An aspartate on a loop of the target, a GFA family protein from Sphingomonas, sits against the second heavy-chain binding loop (CDR-H2) of the starting antibody Fv. Around it lie leucines, prolines and other charged side chains.

Target: MTGGSCHCGTVRFTVPAPPVEVTECHCSICTKLGSLCCYYPPDQFAITQGEAELSIYQWGDRLLDFRFCSRCSAMIGWRIHPGLEEECYPGRVGAKVGVNARLIDGIDARTLPRRVIDGPPD

Starting design: VH: EVQLLESGGGLVQPGGSLRLSCAASGFNFERYAMSWVRQAPGKGLEWVSAIRGLSGKTYYADSVKGRFTISRDNSKNTLYLQMNSLRAEDTAVYYCAKLILFSGTPDFWGQGTLVTVSS VL: DIVMTQSPDSLAVSLGERATINCKSSQSLYDDWHELDALAWYQQKPGQPPKLLIYWASNRESGVPDRFSGSGSGTDFTLTISSLQAEDVAVYYCQQALKKPYTFGQGTKVEIK

Computed backbone of the complex, before any changes:
């Protein structure tokens, strides 16, 4: 288990292991955030502290929840809006959450292999 | 359950205009992207246009860009296609389609409405 | 535009036998955000709208009999009907959903031999 947190420590989370690559997404939201994302199965990512302190941002068709620490504004990650998961990933095969790799303990996300994607359209 | 019912097809002369409607029910209309796909008699399927759910962003095939306008009224659960400057090659059955989330894949299609462009 | 090419254009298969339809795209259909191939298959019977069979290359739509299966990746995809039934006589289309314009194959007509 590998931990991560926002800047102020209010929001903490766990993932199974540190990522071996990061994704630089060029969609309009991710470009503004400057985030470097990695992905985990939804059942292997857990908010361990501060879940009530998350702010949610949605854009476009509101299919994704972008989650932020409400105190320090660090972007934690995104998820498929609750209730839409099965339609997007039938049987939960390939289902994932996005995690801001910059917040994961013990790594420097800038040094990992990077893939570039355009991301989903706005 | 999901139902899509097109209307507004008919015979029109070249250069004319026609407005198609698609009444939708059985799903949360405003959340889903919608599309028009057409099929000329005896031919295959051709994507025409799409519109996003809440954002309302629109997309067009090059063959119709500038002549066709897709729109939606989420309060009436209705999709529209305004077709102007019609040409003989626009003759087709026009299908209203609901797209799956995060995809350009139609999962439900209406019965279609025939548009005939002829002198 | 991504060109979708089906083979064969028509296919005659005895009842209960396997029908195989191939679809080739002019470029990879791998969606790197979803990490899936954006390929769908449709069945269309005379006088009816198309009906979704398979999406994301291999996922069977609800209510579609399990004799229908999709396989393949990248640029090469296959629809298989493991045991052809009389009601499966139709035209079948593949469709890419990766990039606008979302293009369809030319169709494959399946008949009873």
């Amino acid at each position: 288990m590998t931990g991560g947190s926002c800047h102020c420590g209010t929001v903490r989370f766990t993932v199974p292991a540190p990522p071996v690559e990061v994704t630089e997404c060029h969609c309009s939201i991710c470009t503004k955030l400057g985030s470097l994302c990695c992905y985990y199965p939804p059942d292997q990512f857990a908010i361990t502290q501060g879940e009530a302190e998350l702010s949610i941002y949605q854009w476009g068709d509101r299919l994704l929840d972008f989650r932020f620490c409400s105190r320090c504004s660090a972007m934690i990650g995104w998820r498929i809006h609750p209730g839409l998961e099965e339609e997007c990933y039938p049987g939960r095969v390939g289902a994932k959450v996005g995690v801001n790799a910059r917040l994961i303990d013990g790594i420097d996300a800038r040094t990992l292999p990077r893939r570039v994607i355009d991301g989903p359209p706005d | 359950e999901v139902q899509l019912l097109e209307s507004g097809g008919g015979l029109v002369q070249p250069g004319g205009s026609l407005r198609l409607s698609c009444a939708a029910s059985g799903f949360n209309f405003e959340r889903y992207a919608m599309s028009w796909v057409r099929q000329a008699p005896g031919k295959g399927l051709e994507w025409v246009s799409a519109i996003r759910g809440l954002s309302g962003k629109t997309y067009y095939a090059d063959s119709v860009k500038g002549r066709f306008t897709i729109s939606r009224d989420n309060s009436k659960n209705t999709l529209y296609l305004q077709m102007n400057s019609l040409r003989a090659e626009d003759t087709a059955v026009y299908y209203c389609a609901k797209l799956i989330l995060f995809s350009g894949t139609p999962d439900f299609w209406g019965q279609g409405t025939l548009v005939t462009v002829s002198s | 535009d991504i060109v979708m090419t089906q083979s064969p254009d028509s296919l005659a298969v005895s009842l209960g036998e396997r029908a195989t339809i191939n679809c080739k795209s002019s470029q990879s259909l791998y969606d790197d955000w979803h990490e899936l191939d954006a390929l769908a298959w449709y069945q269309q019977k005379p006088g009816q709208p198309p009906k979704l069979l398979i999406y994301w290359a291999s996922n069977r739509e609800s209510g579609v009999p399990d004799r229908f299966s999709g396989s393949g990746s990248g640029t090469d995809f296959t629809l298989t009907i493991s045991s052809l039934q009389a009601e499966d006589v139709a035209v079948y289309y593949c469709q890419q959903a990766l990039k606008k314009p979302y293009t369809f194959g030319q169709g494959t007509k399946v008949e009873i031999k």

All structures and effects on binding here are computational judgments from a model, not measurements. Residues are numbered sequentially along each chain, and each step modifies the parent, the best design so far.

Step 1. Heavy-chain Arg52 in CDR-H2 forms a salt bridge with target Asp61 and a hydrogen bond to the target's Asp122 backbone. What does p.Arg52Asn do?

Prediction: Affinity is about unchanged, and the parent stays. The short, neutral asparagine only grazes both aspartates, while heavy-chain Phe102 gains contact with target Pro120. The salt bridge appears dispensable here.

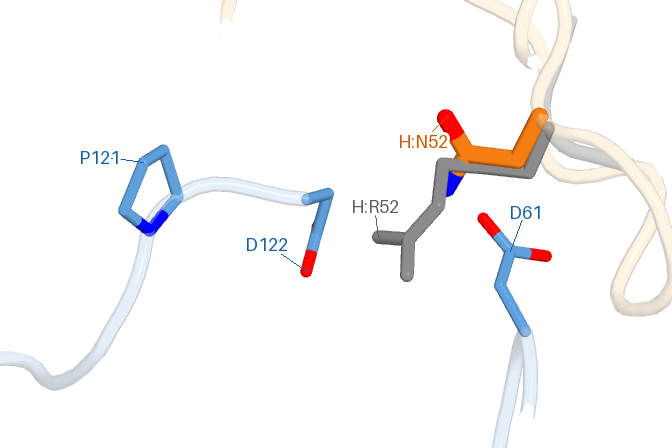
Heavy-chain p.Arg52Asn beside target Asp61, Pro121 and Asp122, with the old side chain gray, the new one orange and the target blue. In every panel, a dashed line is a polar contact in that particular model; the text counts only contacts that most of the models share.

Step 2. Heavy-chain Phe102 in CDR-H3 rests against target Leu63, Leu64, Ile80 and Cys88. How does p.Phe102Asp fare?

Prediction: The variant binds about as well, so the parent is kept. Aspartate retains only target Leu63, but heavy-chain Lys57 now reaches target Asp122. The contacts do not clearly explain why losing hydrophobic packing costs so little.

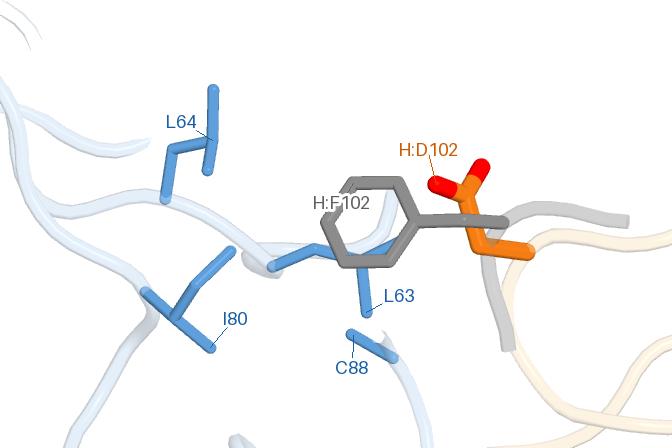
Heavy-chain p.Phe102Asp with target Leu63, Leu64, Ile80 and Cys88.

Step 3. Heavy-chain Tyr32 in CDR-H1 lies against the target's helical Glu87 and hydrogen-bonds to it. What follows from removing its hydroxyl with p.Tyr32Phe?

Prediction: Affinity increases, and this becomes the parent. The ring still meets target Glu87. Elsewhere, heavy-chain Arg52 trades its backbone bond for a salt bridge with target Asp122, which heavy-chain Tyr59 also engages, while some packing on target Gly60 and Ile80 disappears. Dropping the hydroxyl may let the antibody settle more favorably.

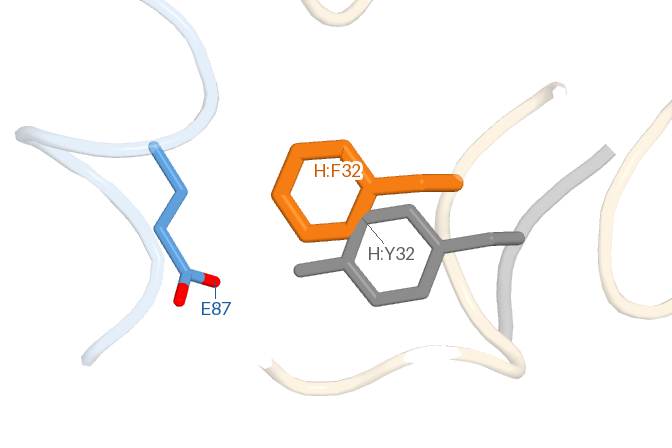
Heavy-chain p.Tyr32Phe next to target Glu87.

Step 4. Heavy-chain Arg31 hydrogen-bonds to the target's Arg62 backbone and touches target Leu63 and Leu84. Heavy-chain Leu101 meets target Leu63 and Cys88, and heavy-chain Phe102 meets target Leu64 and Pro120. What do p.Arg31Tyr, p.Leu101Pro and p.Phe102Leu do together?

Prediction: Affinity is higher, and all three are carried forward. Heavy-chain Tyr31 spreads across target Arg62, Leu63, His81 and Leu84. The proline contacts target Glu87 and Cys88, and the new leucine target Leu63. A broad ring plausibly suits this partly hydrophobic patch, but this step cannot apportion the credit.

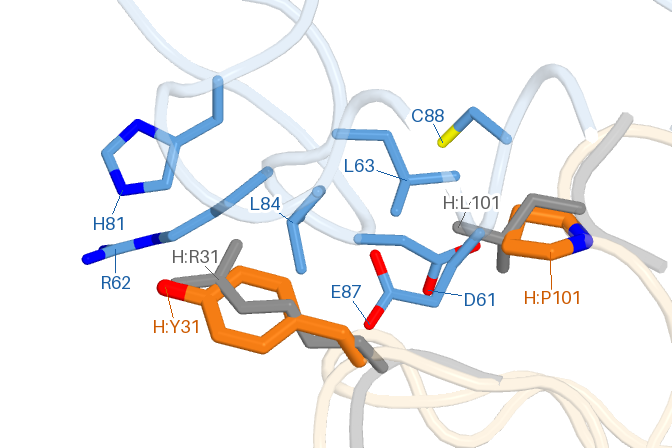
Heavy-chain p.Arg31Tyr and p.Leu101Pro with target Asp61, Arg62, Leu63, His81, Leu84, Glu87 and Cys88.

Step 5. Heavy-chain Phe32 lies against target Glu87. What happens with p.Phe32Tyr in this new setting?

Prediction: Affinity decreases, so phenylalanine stays. The hydrogen bond to target Glu87 returns, but heavy-chain Tyr59 stops packing against target Asp122. As in step 3, the bond may not repay the cost of shedding water or shifting the fit.

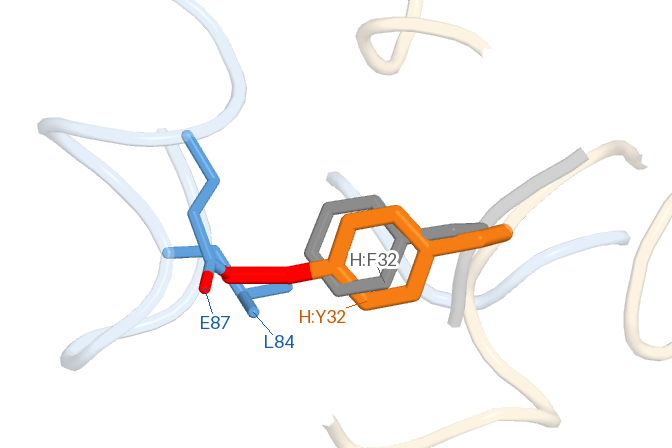
Heavy-chain p.Phe32Tyr near target Leu84 and Glu87.

Step 6. Heavy-chain Tyr59 in CDR-H2 both touches and hydrogen-bonds to Asp122, the target's last residue. What is the effect of p.Tyr59Gln?

Prediction: The variant binds worse and is set aside. Glutamine makes no lasting target contact. Although it can form hydrogen bonds, it probably lacks the ring's reach and rigidity.

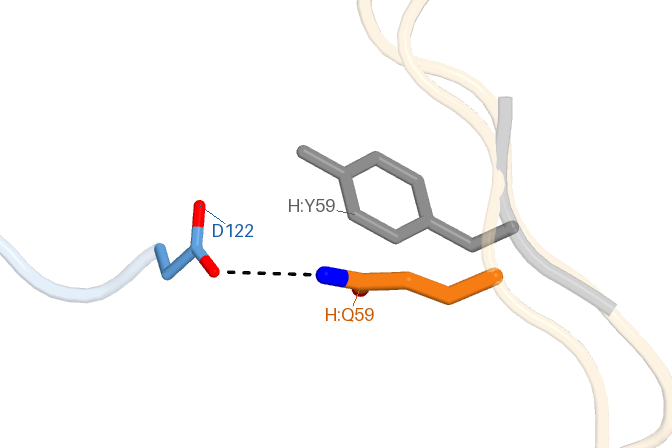
Heavy-chain p.Tyr59Gln beside target Asp122.

Step 7. Heavy-chain Lys57 forms a salt bridge with target Asp122, light-chain His34 touches target Pro121, and light-chain Asn59 touches target Val93. How does heavy-chain p.Lys57His fare with light-chain p.His34Gln and p.Asn59Lys?

Prediction: Affinity is much lower, and the parent stands. The model cannot place the antibody reliably, leaving no new contacts to interpret. Weakened charge pairing is one possible cause, but no replacement is tested alone.

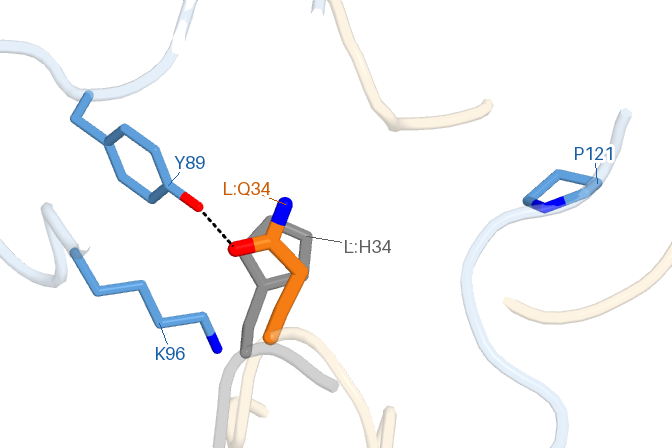
Light-chain p.His34Gln with target Tyr89, Lys96 and Pro121.

Step 8. Heavy-chain Tyr31 covers target Arg62, Leu63, His81 and Leu84. What does p.Tyr31Gln change?

Prediction: Affinity decreases, and tyrosine is retained. Glutamine merely brushes the patch, and light-chain Trp33 loses packing on target Lys96 and Pro121. Heavy-chain Gly53 regains a backbone bond to target Asp61, which apparently cannot make up for the missing ring.

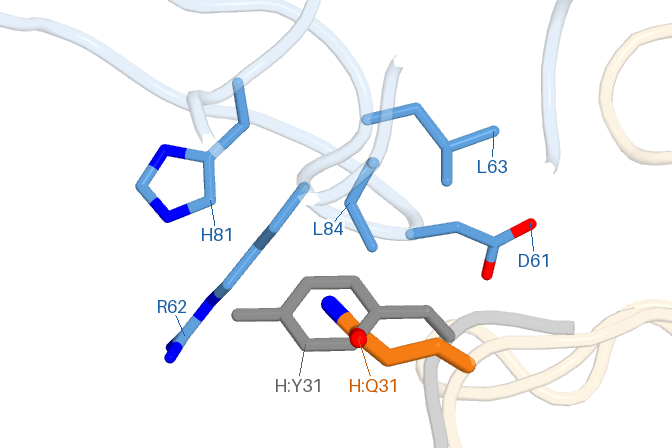
Heavy-chain p.Tyr31Gln with target Asp61, Arg62, Leu63, His81 and Leu84.

Step 9. Light-chain Leu36 in CDR-L1 makes only glancing contact with target Val93 and Gly94. What comes of p.Leu36Ser?

Prediction: The variant binds far worse and is dropped. No dependable binding arrangement emerges. Such faint contacts do not explain the loss; the leucine may instead support the shape of its own loop.

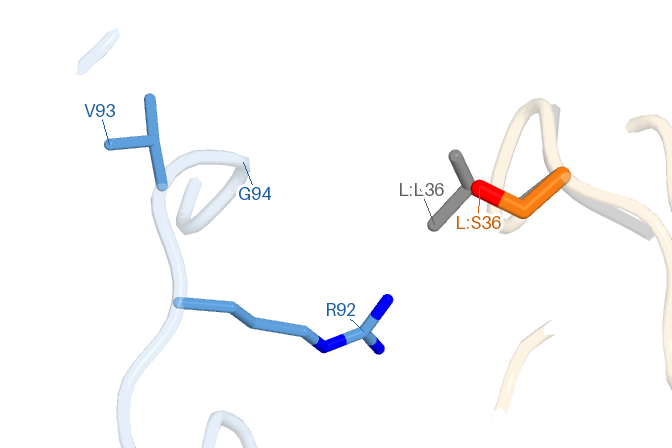
Light-chain p.Leu36Ser near target Arg92, Val93 and Gly94.

Step 10. Heavy-chain Gly53 in CDR-H2 just grazes target Asp61. How does p.Gly53Asp affect binding?

Prediction: Affinity decreases sharply, so glycine remains. The new aspartate presses against target Asp61, and heavy-chain Tyr31 loses contact with target Arg62. Repulsion between the negative charges is the likely cause, perhaps with crowding.

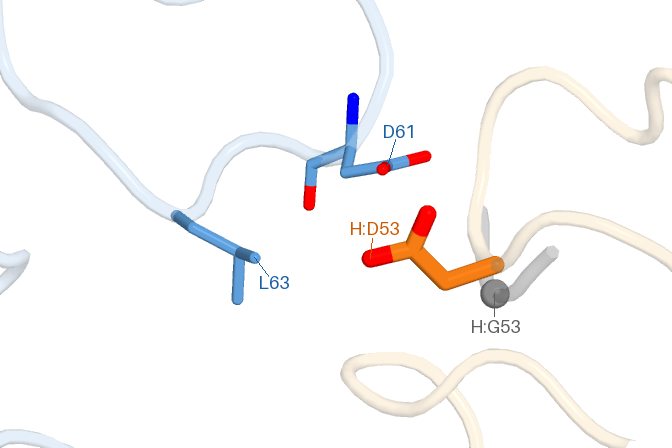
Heavy-chain p.Gly53Asp beside target Asp61 and Leu63.

Step 11. Light-chain Trp33 lies among target Trp78, Tyr89, Lys96, Ile117, Gly119, Pro120 and Pro121. Light-chain Asp31 skims target Pro121, and light-chain Asn59 meets target Val93. What results from p.Asp31Gly, p.Trp33Tyr and p.Asn59Val?

Prediction: Affinity is far lower, and none is kept. Tyrosine preserves a backbone hydrogen bond to target Lys96 but no longer packs against that residue, Trp78 or Tyr89. Glycine makes no stable contact, while valine still meets target Val93. The smaller ring may underfill the pocket, though the other replacements could contribute.

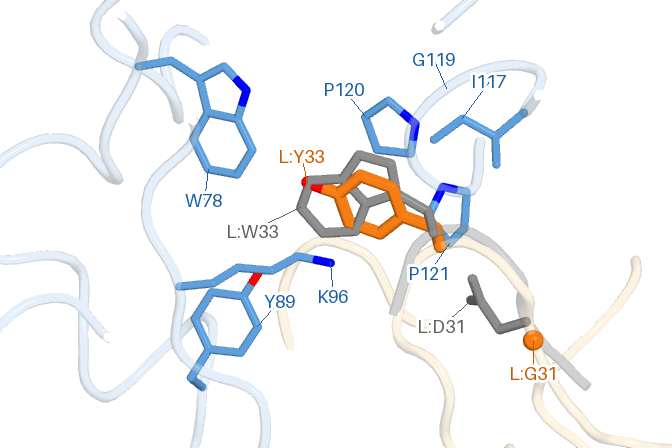
Light-chain p.Trp33Tyr and p.Asp31Gly with target Trp78, Tyr89, Lys96, Ile117, Gly119, Pro120 and Pro121.

Step 12. Heavy-chain Tyr31 still spans target Arg62, Leu63, His81 and Leu84. What about p.Tyr31Gly?

Prediction: The design binds much worse, leaving the parent in place. Glycine scarcely reaches target Leu63, and distant contacts with target Asp122 and Lys96 fall away. Tyrosine, glutamine and glycine rank in order of size, suggesting that covering this patch steadies the wider interface.

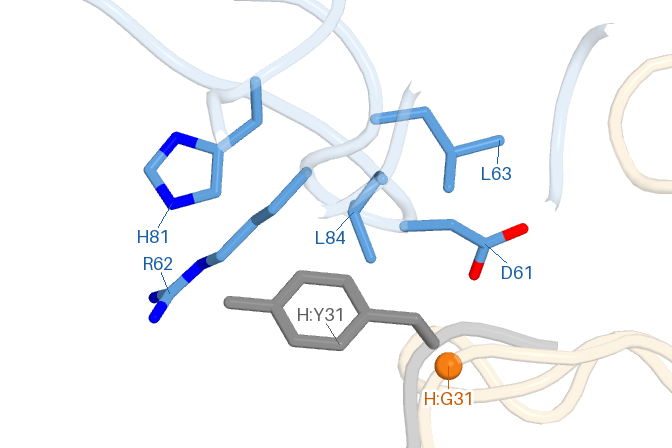
Heavy-chain p.Tyr31Gly with target Asp61, Arg62, Leu63, His81 and Leu84.

Step 13. Heavy-chain Ile100 in CDR-H3 rests on target Pro90. What does p.Ile100Arg bring?

Prediction: Affinity increases, giving a new parent. Arginine keeps the contact with target Pro90, probably through its hydrocarbon stem, and forms no salt bridge with the target. Heavy-chain Asn28 now touches target Leu84 and hydrogen-bonds to target Glu87, although some packing by CDR-H3 and light-chain Tyr55 is lost. The benefit may therefore be indirect.

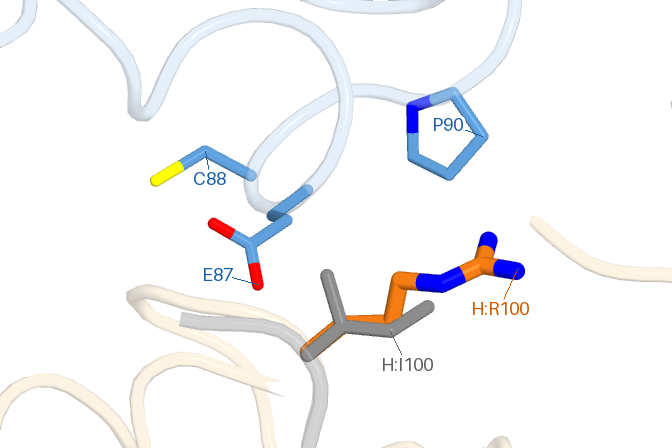
Heavy-chain p.Ile100Arg near target Glu87, Cys88 and Pro90.

Step 14. Heavy-chain Ser55 touches target Gly60 and hydrogen-bonds to target Asp61, heavy-chain Arg100 meets target Pro90, and light-chain Trp33 occupies the pocket by target Trp78. What do heavy-chain p.Ser55Asp and p.Arg100Val do with light-chain p.Trp33Gln?

Prediction: Affinity is much lower, and the parent is kept. The model finds no trustworthy placement. Another negative charge near target Asp61 and the loss of a large ring are both plausible causes, but the three effects cannot be separated.

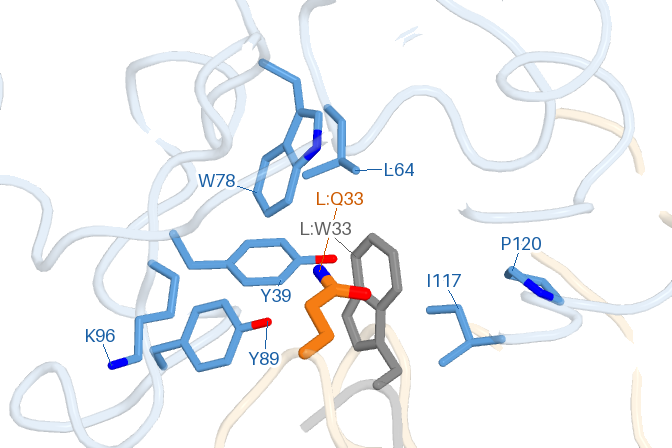
Light-chain p.Trp33Gln with target Tyr39, Leu64, Trp78, Tyr89, Lys96, Ile117 and Pro120.

The best design comes from step 13 and is predicted to bind far better than the start, with a confidently modelled interface. It carries heavy-chain p.Arg31Tyr, p.Tyr32Phe, p.Ile100Arg, p.Leu101Pro and p.Phe102Leu.

Final design: VH: EVQLLESGGGLVQPGGSLRLSCAASGFNFEYFAMSWVRQAPGKGLEWVSAIRGLSGKTYYADSVKGRFTISRDNSKNTLYLQMNSLRAEDTAVYYCAKLRPLSGTPDFWGQGTLVTVSS VL: DIVMTQSPDSLAVSLGERATINCKSSQSLYDDWHELDALAWYQQKPGQPPKLLIYWASNRESGVPDRFSGSGSGTDFTLTISSLQAEDVAVYYCQQALKKPYTFGQGTKVEIK

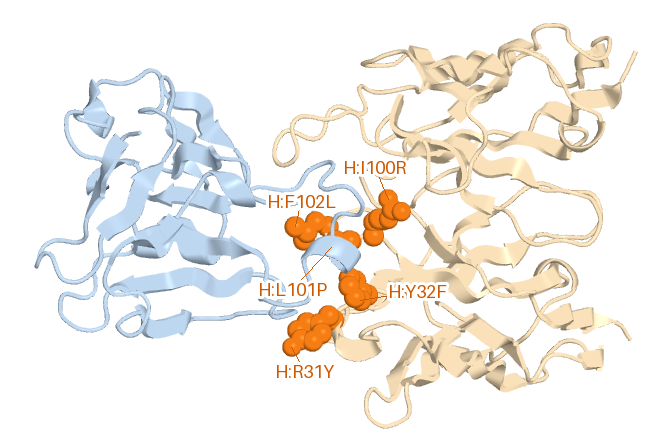
The whole final complex, with the target pale blue, the binder pale orange and side chains that differ from the start as orange spheres.

For this target, the predictions favor aromatic rings at heavy-chain position 31, over target Leu63, His81 and Leu84, and at 32, where phenylalanine outdoes tyrosine beside target Glu87. They favor heavy-chain Tyr59 at target Asp122, Arg100 at target Pro90, and glycine at heavy-chain 53, within the loop whose backbone grips target Asp61. Heavy-chain 52 and 102 appear tolerant, at least in the starting design.

On the light chain, they favor keeping hydrophobic Leu36 and probably the bulky Trp33, although the tryptophan is only ever replaced alongside other residues. They argue against negative charge beside target Asp61, against shrinking the rings at heavy-chain 31 and 59, and against assuming that an extra hydrogen bond means a better design.